# A helical minibinder against a transcription factor IIIC subunit

The starting design was an 88-residue minibinder that laid its first and third helices against a largely helical surface of the transcription factor IIIC gamma subunit from Nannochloropsis gaditana.

Target sequence: MEDSNGAHGRDMEERGERLVKGATRALEQEVVYNMGRAFHQAGLLHMAVPFYQDALTIFDRYQEELRTVDGKGHVTREAAWNLVCIYREGECRELARLVVGRYLRMDRGTGIE

Starting design: MTEKEREKFRKIVDSFFEAFDKAADELFSDNDDLEEAVEEFKEELPEQKEELLEAIEDPETTKEEFLKIFLKTFRSFLGMFRELIDAV

In the middle of the interface, binder Phe16, Phe20, Leu71 and Phe74 covered a hydrophobic patch formed by target Val31, Val32, Met35 and Phe51. At one end, binder Lys8 reached target Ala42. Toward the other, binder Arg82 and Asp86 formed salt bridges with target Glu28 and Arg25, respectively.

All structures and effects came from computing and comparing models of the complex, not from measurement. Each design was made from the best one so far, called the template, and judged against it.

## Helix 3 and the central patch

The first design combined Phe70Leu and Leu78Lys. Binder Phe70 had rested on target Met35 and Phe39, and Leu78 on target Val32. The pair was predicted to bind more tightly and became the template. Leu70 only grazed Phe39, while Lys78 kept the Val32 contact and added a salt bridge to target Asp54. Lysine probably suited this border because it offers both a hydrocarbon stem and a charged tip, although neither mutation was tested alone.

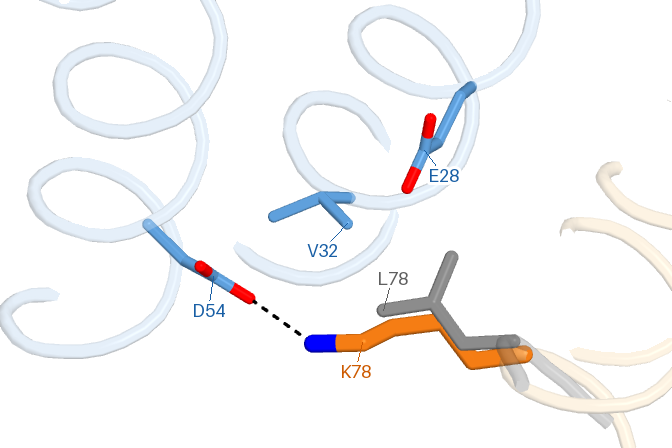
Leu78Lys beside target Glu28, Val32 and Asp54, with the old side chain in gray, the new one in orange and target residues in blue. Dashes in these pictures mark polar contacts in a single prediction; the discussion ignores those that don't recur across predictions.

Phe74Tyr added a hydroxyl to a ring that lay against target Val32, Met35 and Phe51. It was predicted to be damaging. The binder could not be placed reliably, so the cause was uncertain, but this template may have had trouble accommodating a polar group there.

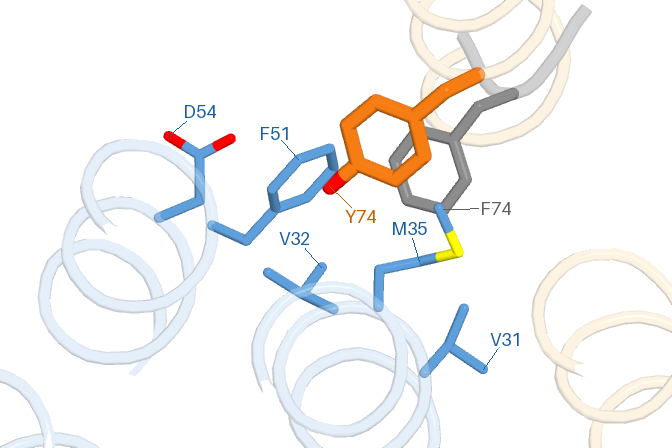
Phe74Tyr among target Val31, Val32, Met35, Phe51 and Asp54.

## The end of helix 1 and its loop

Glu26Trp came together with Asn31Ser. Binder Glu26 had touched target Leu27 near the like-charged Glu30, and Asn31, in the binder's loop, had brushed target Val20. The result was a predicted loss. Trp26 spread over target Val20, Ala23, Thr24 and Leu27, while Ser31 made no lasting contact. The broader packing did not explain the outcome.

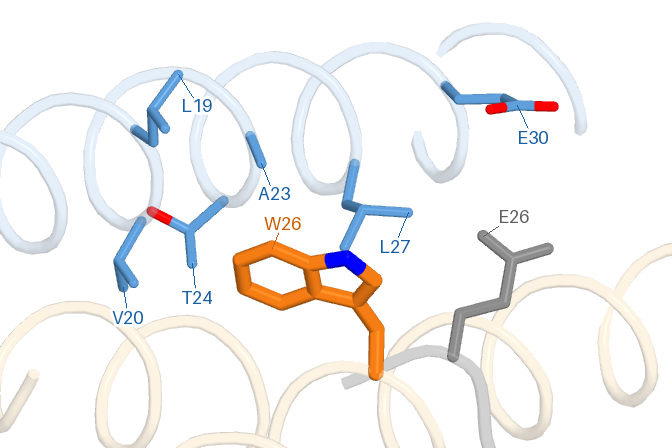
Glu26Trp with target Val20, Ala23, Thr24, Leu27 and Glu30.

Asn31Tyr changed just the loop residue that had skimmed target Val20. This design was predicted to bind more weakly, and it yielded no dependable arrangement from which to read a reason.

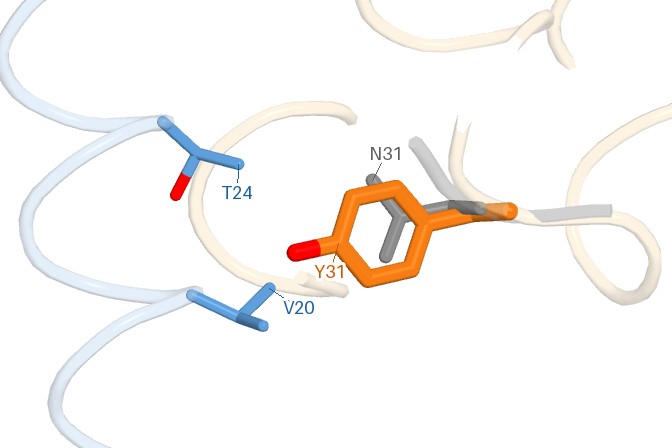
Asn31Tyr, overlaid on the earlier design's pose, near target Val20 and Thr24.

## Around target Met35 and Phe51

Next, Glu44Leu, at a helix 2 position with no persistent target contact, accompanied Phe74Tyr at the ring facing target Val32, Met35 and Phe51. The combination was predicted to destabilize the complex. Its geometry was again unresolved, and since the tyrosine alone had already brought a loss, Leu44 could not be blamed.

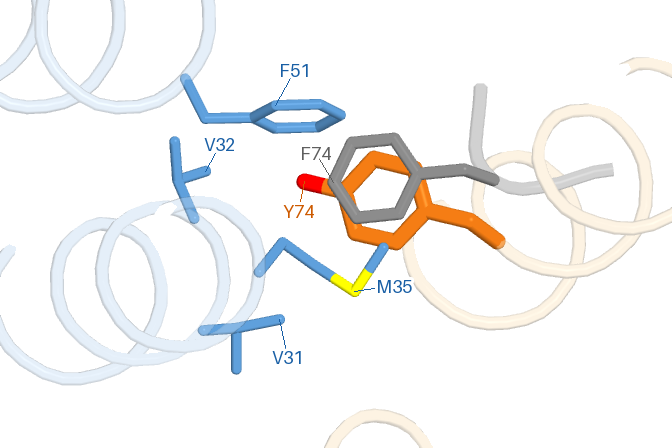
Phe74Tyr with target Val31, Val32, Met35 and Phe51.

Phe16Tyr put a hydroxyl on the helix 1 ring that leaned on target Met35. A large predicted loss followed, with no trustworthy placement of the binder. One plausible cause was burial of the hydroxyl, which would give up hydrogen bonds to water without finding a replacement partner.

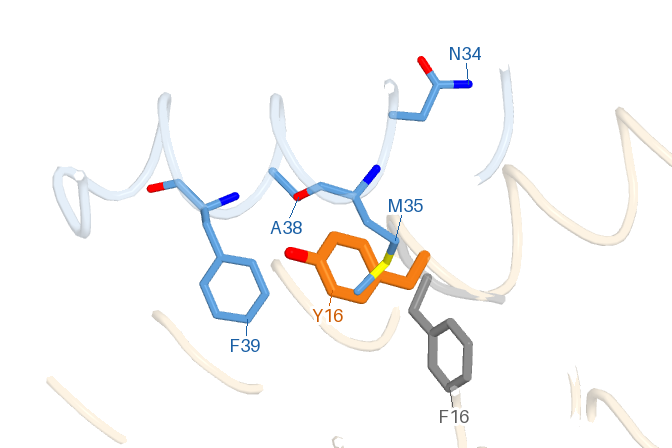
Phe16Tyr, superimposed on the earlier design's pose, beside target Asn34, Met35, Ala38 and Phe39.

Phe20Val and Leu71Glu replaced residues that had touched target Val31 and Phe51, respectively. The design was predicted to bind much more weakly, and its contacts could not be established. Shrinking one hydrophobic side chain and placing a charge against an aromatic ring could each have contributed.

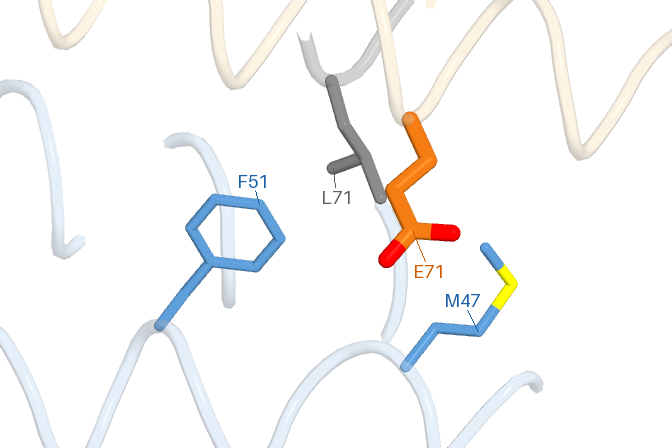
Leu71Glu next to target Met47 and Phe51.

Leu70Met was then paired with Leu71Trp. Binder Leu70 had scarcely reached target Phe39, whereas Leu71 sat against target Phe51. This pair was predicted to be severely damaging. No reliable binding mode emerged; tryptophan may have been too bulky, though the methionine's part was unknown. The template still carried only Phe70Leu and Leu78Lys.

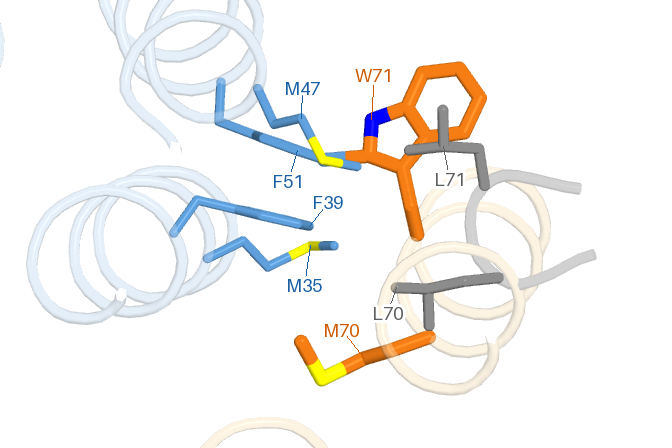
Leu71Trp and Leu70Met with target Met35, Phe39, Met47 and Phe51.

## The ends and center of the interface

Asp30Ile, at the end of helix 1, and Gln48Arg, in helix 2, altered residues that had no regular contact with the target. The design was predicted to bind far more tightly, and both mutations entered the template. Ile30 settled onto target Val20 and Ala23, while Arg48 remained unengaged. Covering that small hydrophobic surface was the likelier explanation, but an indirect contribution from the arginine could not be excluded.

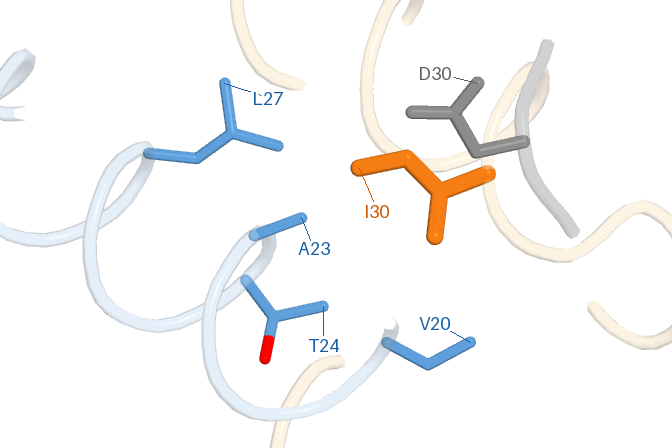
Asp30Ile facing target Val20, Ala23, Thr24 and Leu27.

Phe74Leu removed the ring that now spanned target Val31, Val32, Met35 and Phe51. The outcome was a predicted loss. Leu74 touched target Phe39 instead, and binder Phe20 picked up target Met35. The smaller side chain apparently could not bridge the patch as an aromatic ring did.

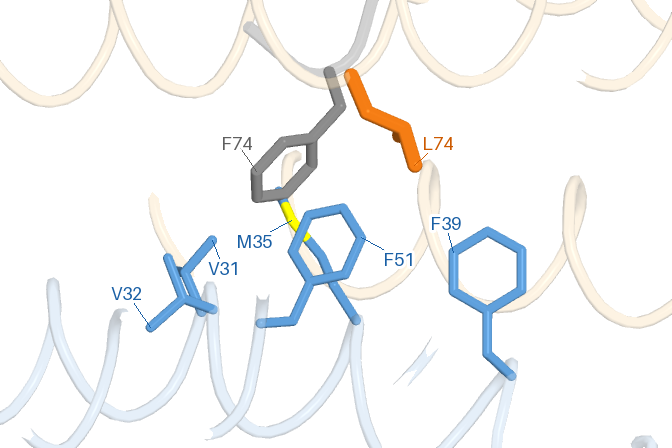
Phe74Leu among target Val31, Val32, Met35, Phe39 and Phe51.

Lys8His changed a residue that both lay against target Ala42 and hydrogen-bonded to its backbone. It was predicted to destabilize the complex greatly. His8 retained the packing but not the hydrogen bond, suggesting that lysine's long reach to the backbone mattered.

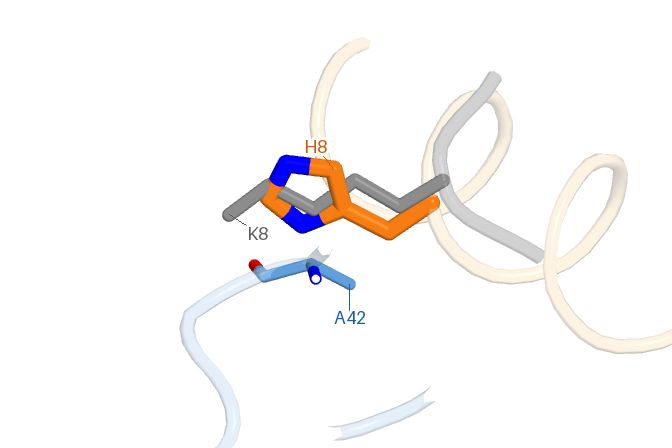
Lys8His beside target Ala42.

Ile85Val shortened a helix 3 side chain that had contacted target Thr24 and Glu28. The mutation was predicted to be tolerated, with essentially no change, and was not retained. Val85 met target Thr24 and Arg25, while binder Phe81 gained Glu28, so the redistributed contacts may have balanced out.

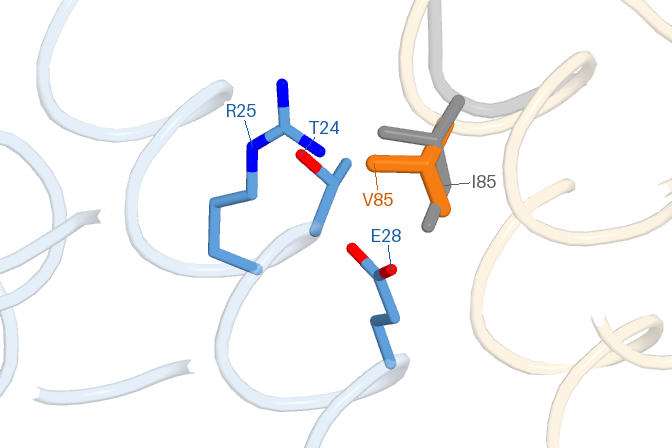
Ile85Val with target Thr24, Arg25 and Glu28.

## Along the face of helix 1

Ser15Val replaced a small polar residue in marginal contact with target Ala38. It was predicted to be advantageous and joined the template. Val15 nestled against target Asn34 and Ala38, although binder Ile12 lost a contact with target Ala42. The added nonpolar bulk probably filled space that serine had left open.

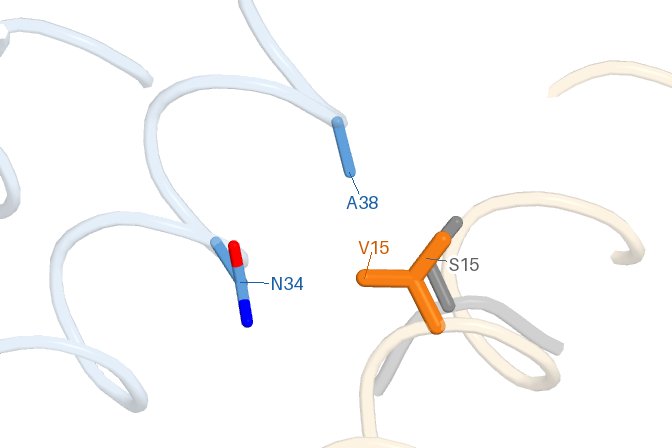
Ser15Val opposite target Asn34 and Ala38.

Leu27Arg introduced a long, charged side chain where binder Leu27 had rested on target Thr24. The predicted loss was large. Arg27 reached target Leu27 and formed a salt bridge with target Glu30, but binder Arg82 and Val88 lost their packing against target Glu28 and Thr24, respectively. The new ion pair seemingly could not pay for a disturbed fit at this end.

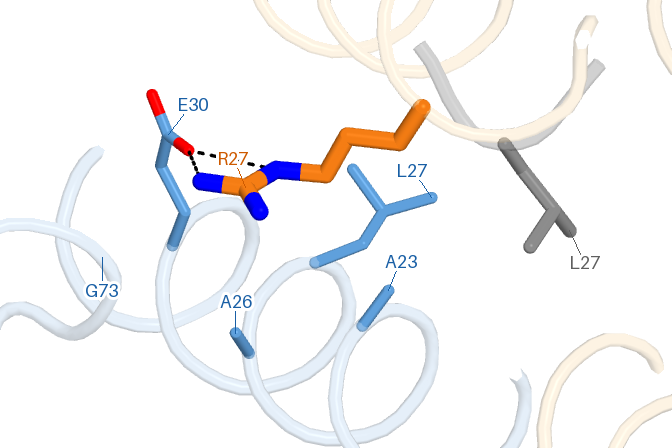
Leu27Arg, with the old binder overlaid on the new pose, near target Ala23, Ala26, Leu27 and Glu30.

Ala19Ser added a hydroxyl to a residue touching target Val31. It was predicted to stabilize the complex and was carried forward. Ser19 kept that contact and hydrogen-bonded to target Asn34, although binder Arg82 lost some packing with target Glu28. Serine was probably small enough to preserve the fit while gaining a polar partner.

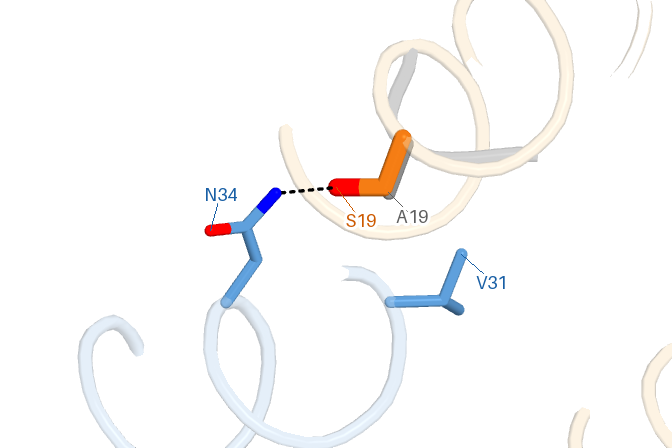
Ala19Ser beside target Val31 and Asn34.

## The central patch and its rim

On this template, Phe74Tyr again modified the ring covering target Val31, Val32, Met35 and Phe51. Predicted binding was about unchanged, and phenylalanine stayed. Tyr74 held Met35 and Phe51 but lost the valines, and binder Lys78 also left Val32. The hydroxyl's cost thus seemed to depend on the rest of the design, with the contacts acquired along helix 1 perhaps making it easier to absorb.

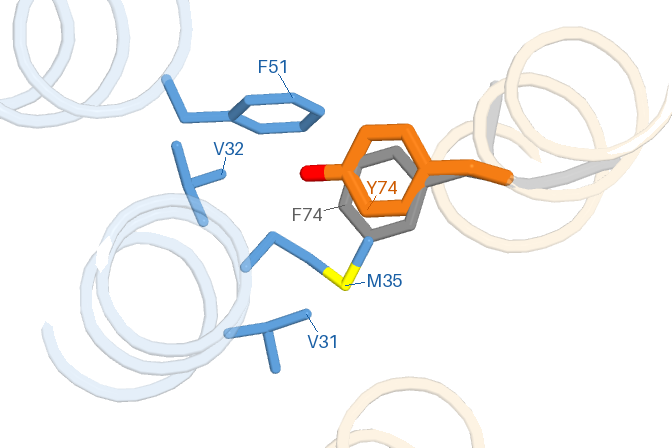
Phe74Tyr set against target Val31, Val32, Met35 and Phe51.

Ile12Val and Val15Asn were made together. Binder Ile12 had covered target Ala38 and Phe39, and Val15 target Asn34 and Ala38. The design was predicted to bind far more weakly. Val12 kept only Ala38, Asn15 made no sustained contact, and binder Ser19 and Phe74 both lost target Val31. Removing hydrophobic surface here probably loosened the neighboring packing too, though the two effects could not be separated.

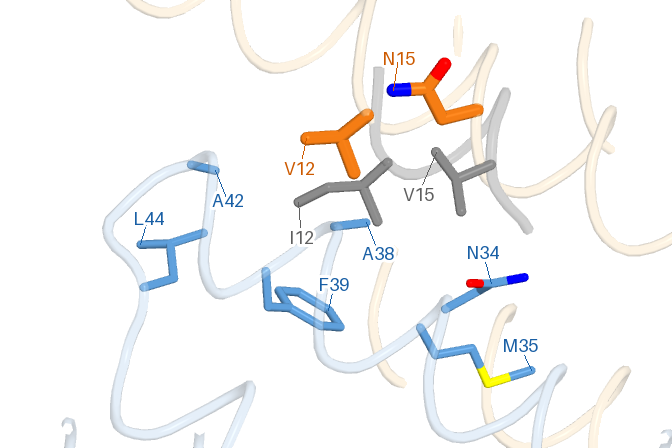
Ile12Val and Val15Asn with target Asn34, Met35, Ala38, Phe39, Ala42 and Leu44.

## The interface as a whole

The best design carried Ser15Val, Ala19Ser, Asp30Ile, Gln48Arg, Phe70Leu and Leu78Lys. It was predicted to bind far more tightly than the starting design, and its interface was modelled with confidence.

Final design: MTEKEREKFRKIVDVFFESFDKAADELFSINDDLEEAVEEFKEELPERKEELLEAIEDPETTKEEFLKILLKTFRSFKGMFRELIDAV

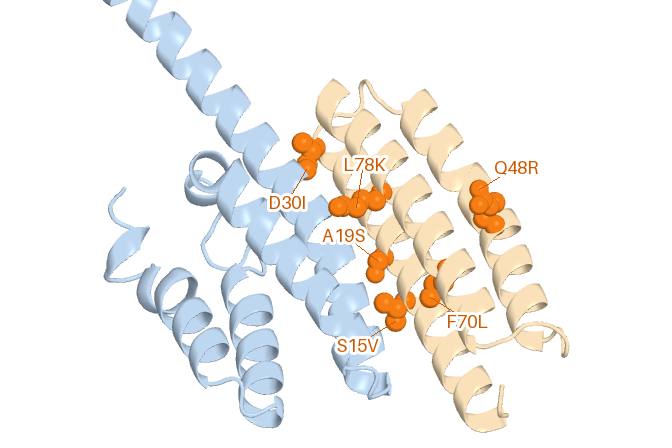
The final complex, with the target in pale blue, the binder in pale orange and side chains that differ from the start as orange spheres.

Overall, the predictions favored a hydrophobic center, with binder Phe16, Phe20, Leu71 and Phe74 over target Val31, Val32, Met35 and Phe51. They favored extending it with branched nonpolar residues: binder Ile12 and Val15 around target Ala38, and binder Leu27 and Ile30 over the stretch from target Val20 to Thr24. The preferred polar residues kept their packing while reaching a partner, as binder Lys8 did with the backbone of target Ala42, Ser19 with target Asn34, and Lys78 with target Asp54. Binder position 85 accepted either isoleucine or valine.

In the binder, the predictions argued against histidine at position 8, tyrosine at 16 or 31, arginine at 27 and leucine at 74, while tyrosine at 74 was neutral at best. Less directly, paired mutations cautioned against charge or great bulk at 71, tryptophan at 26, smaller residues at 12 and 20, and asparagine at 15.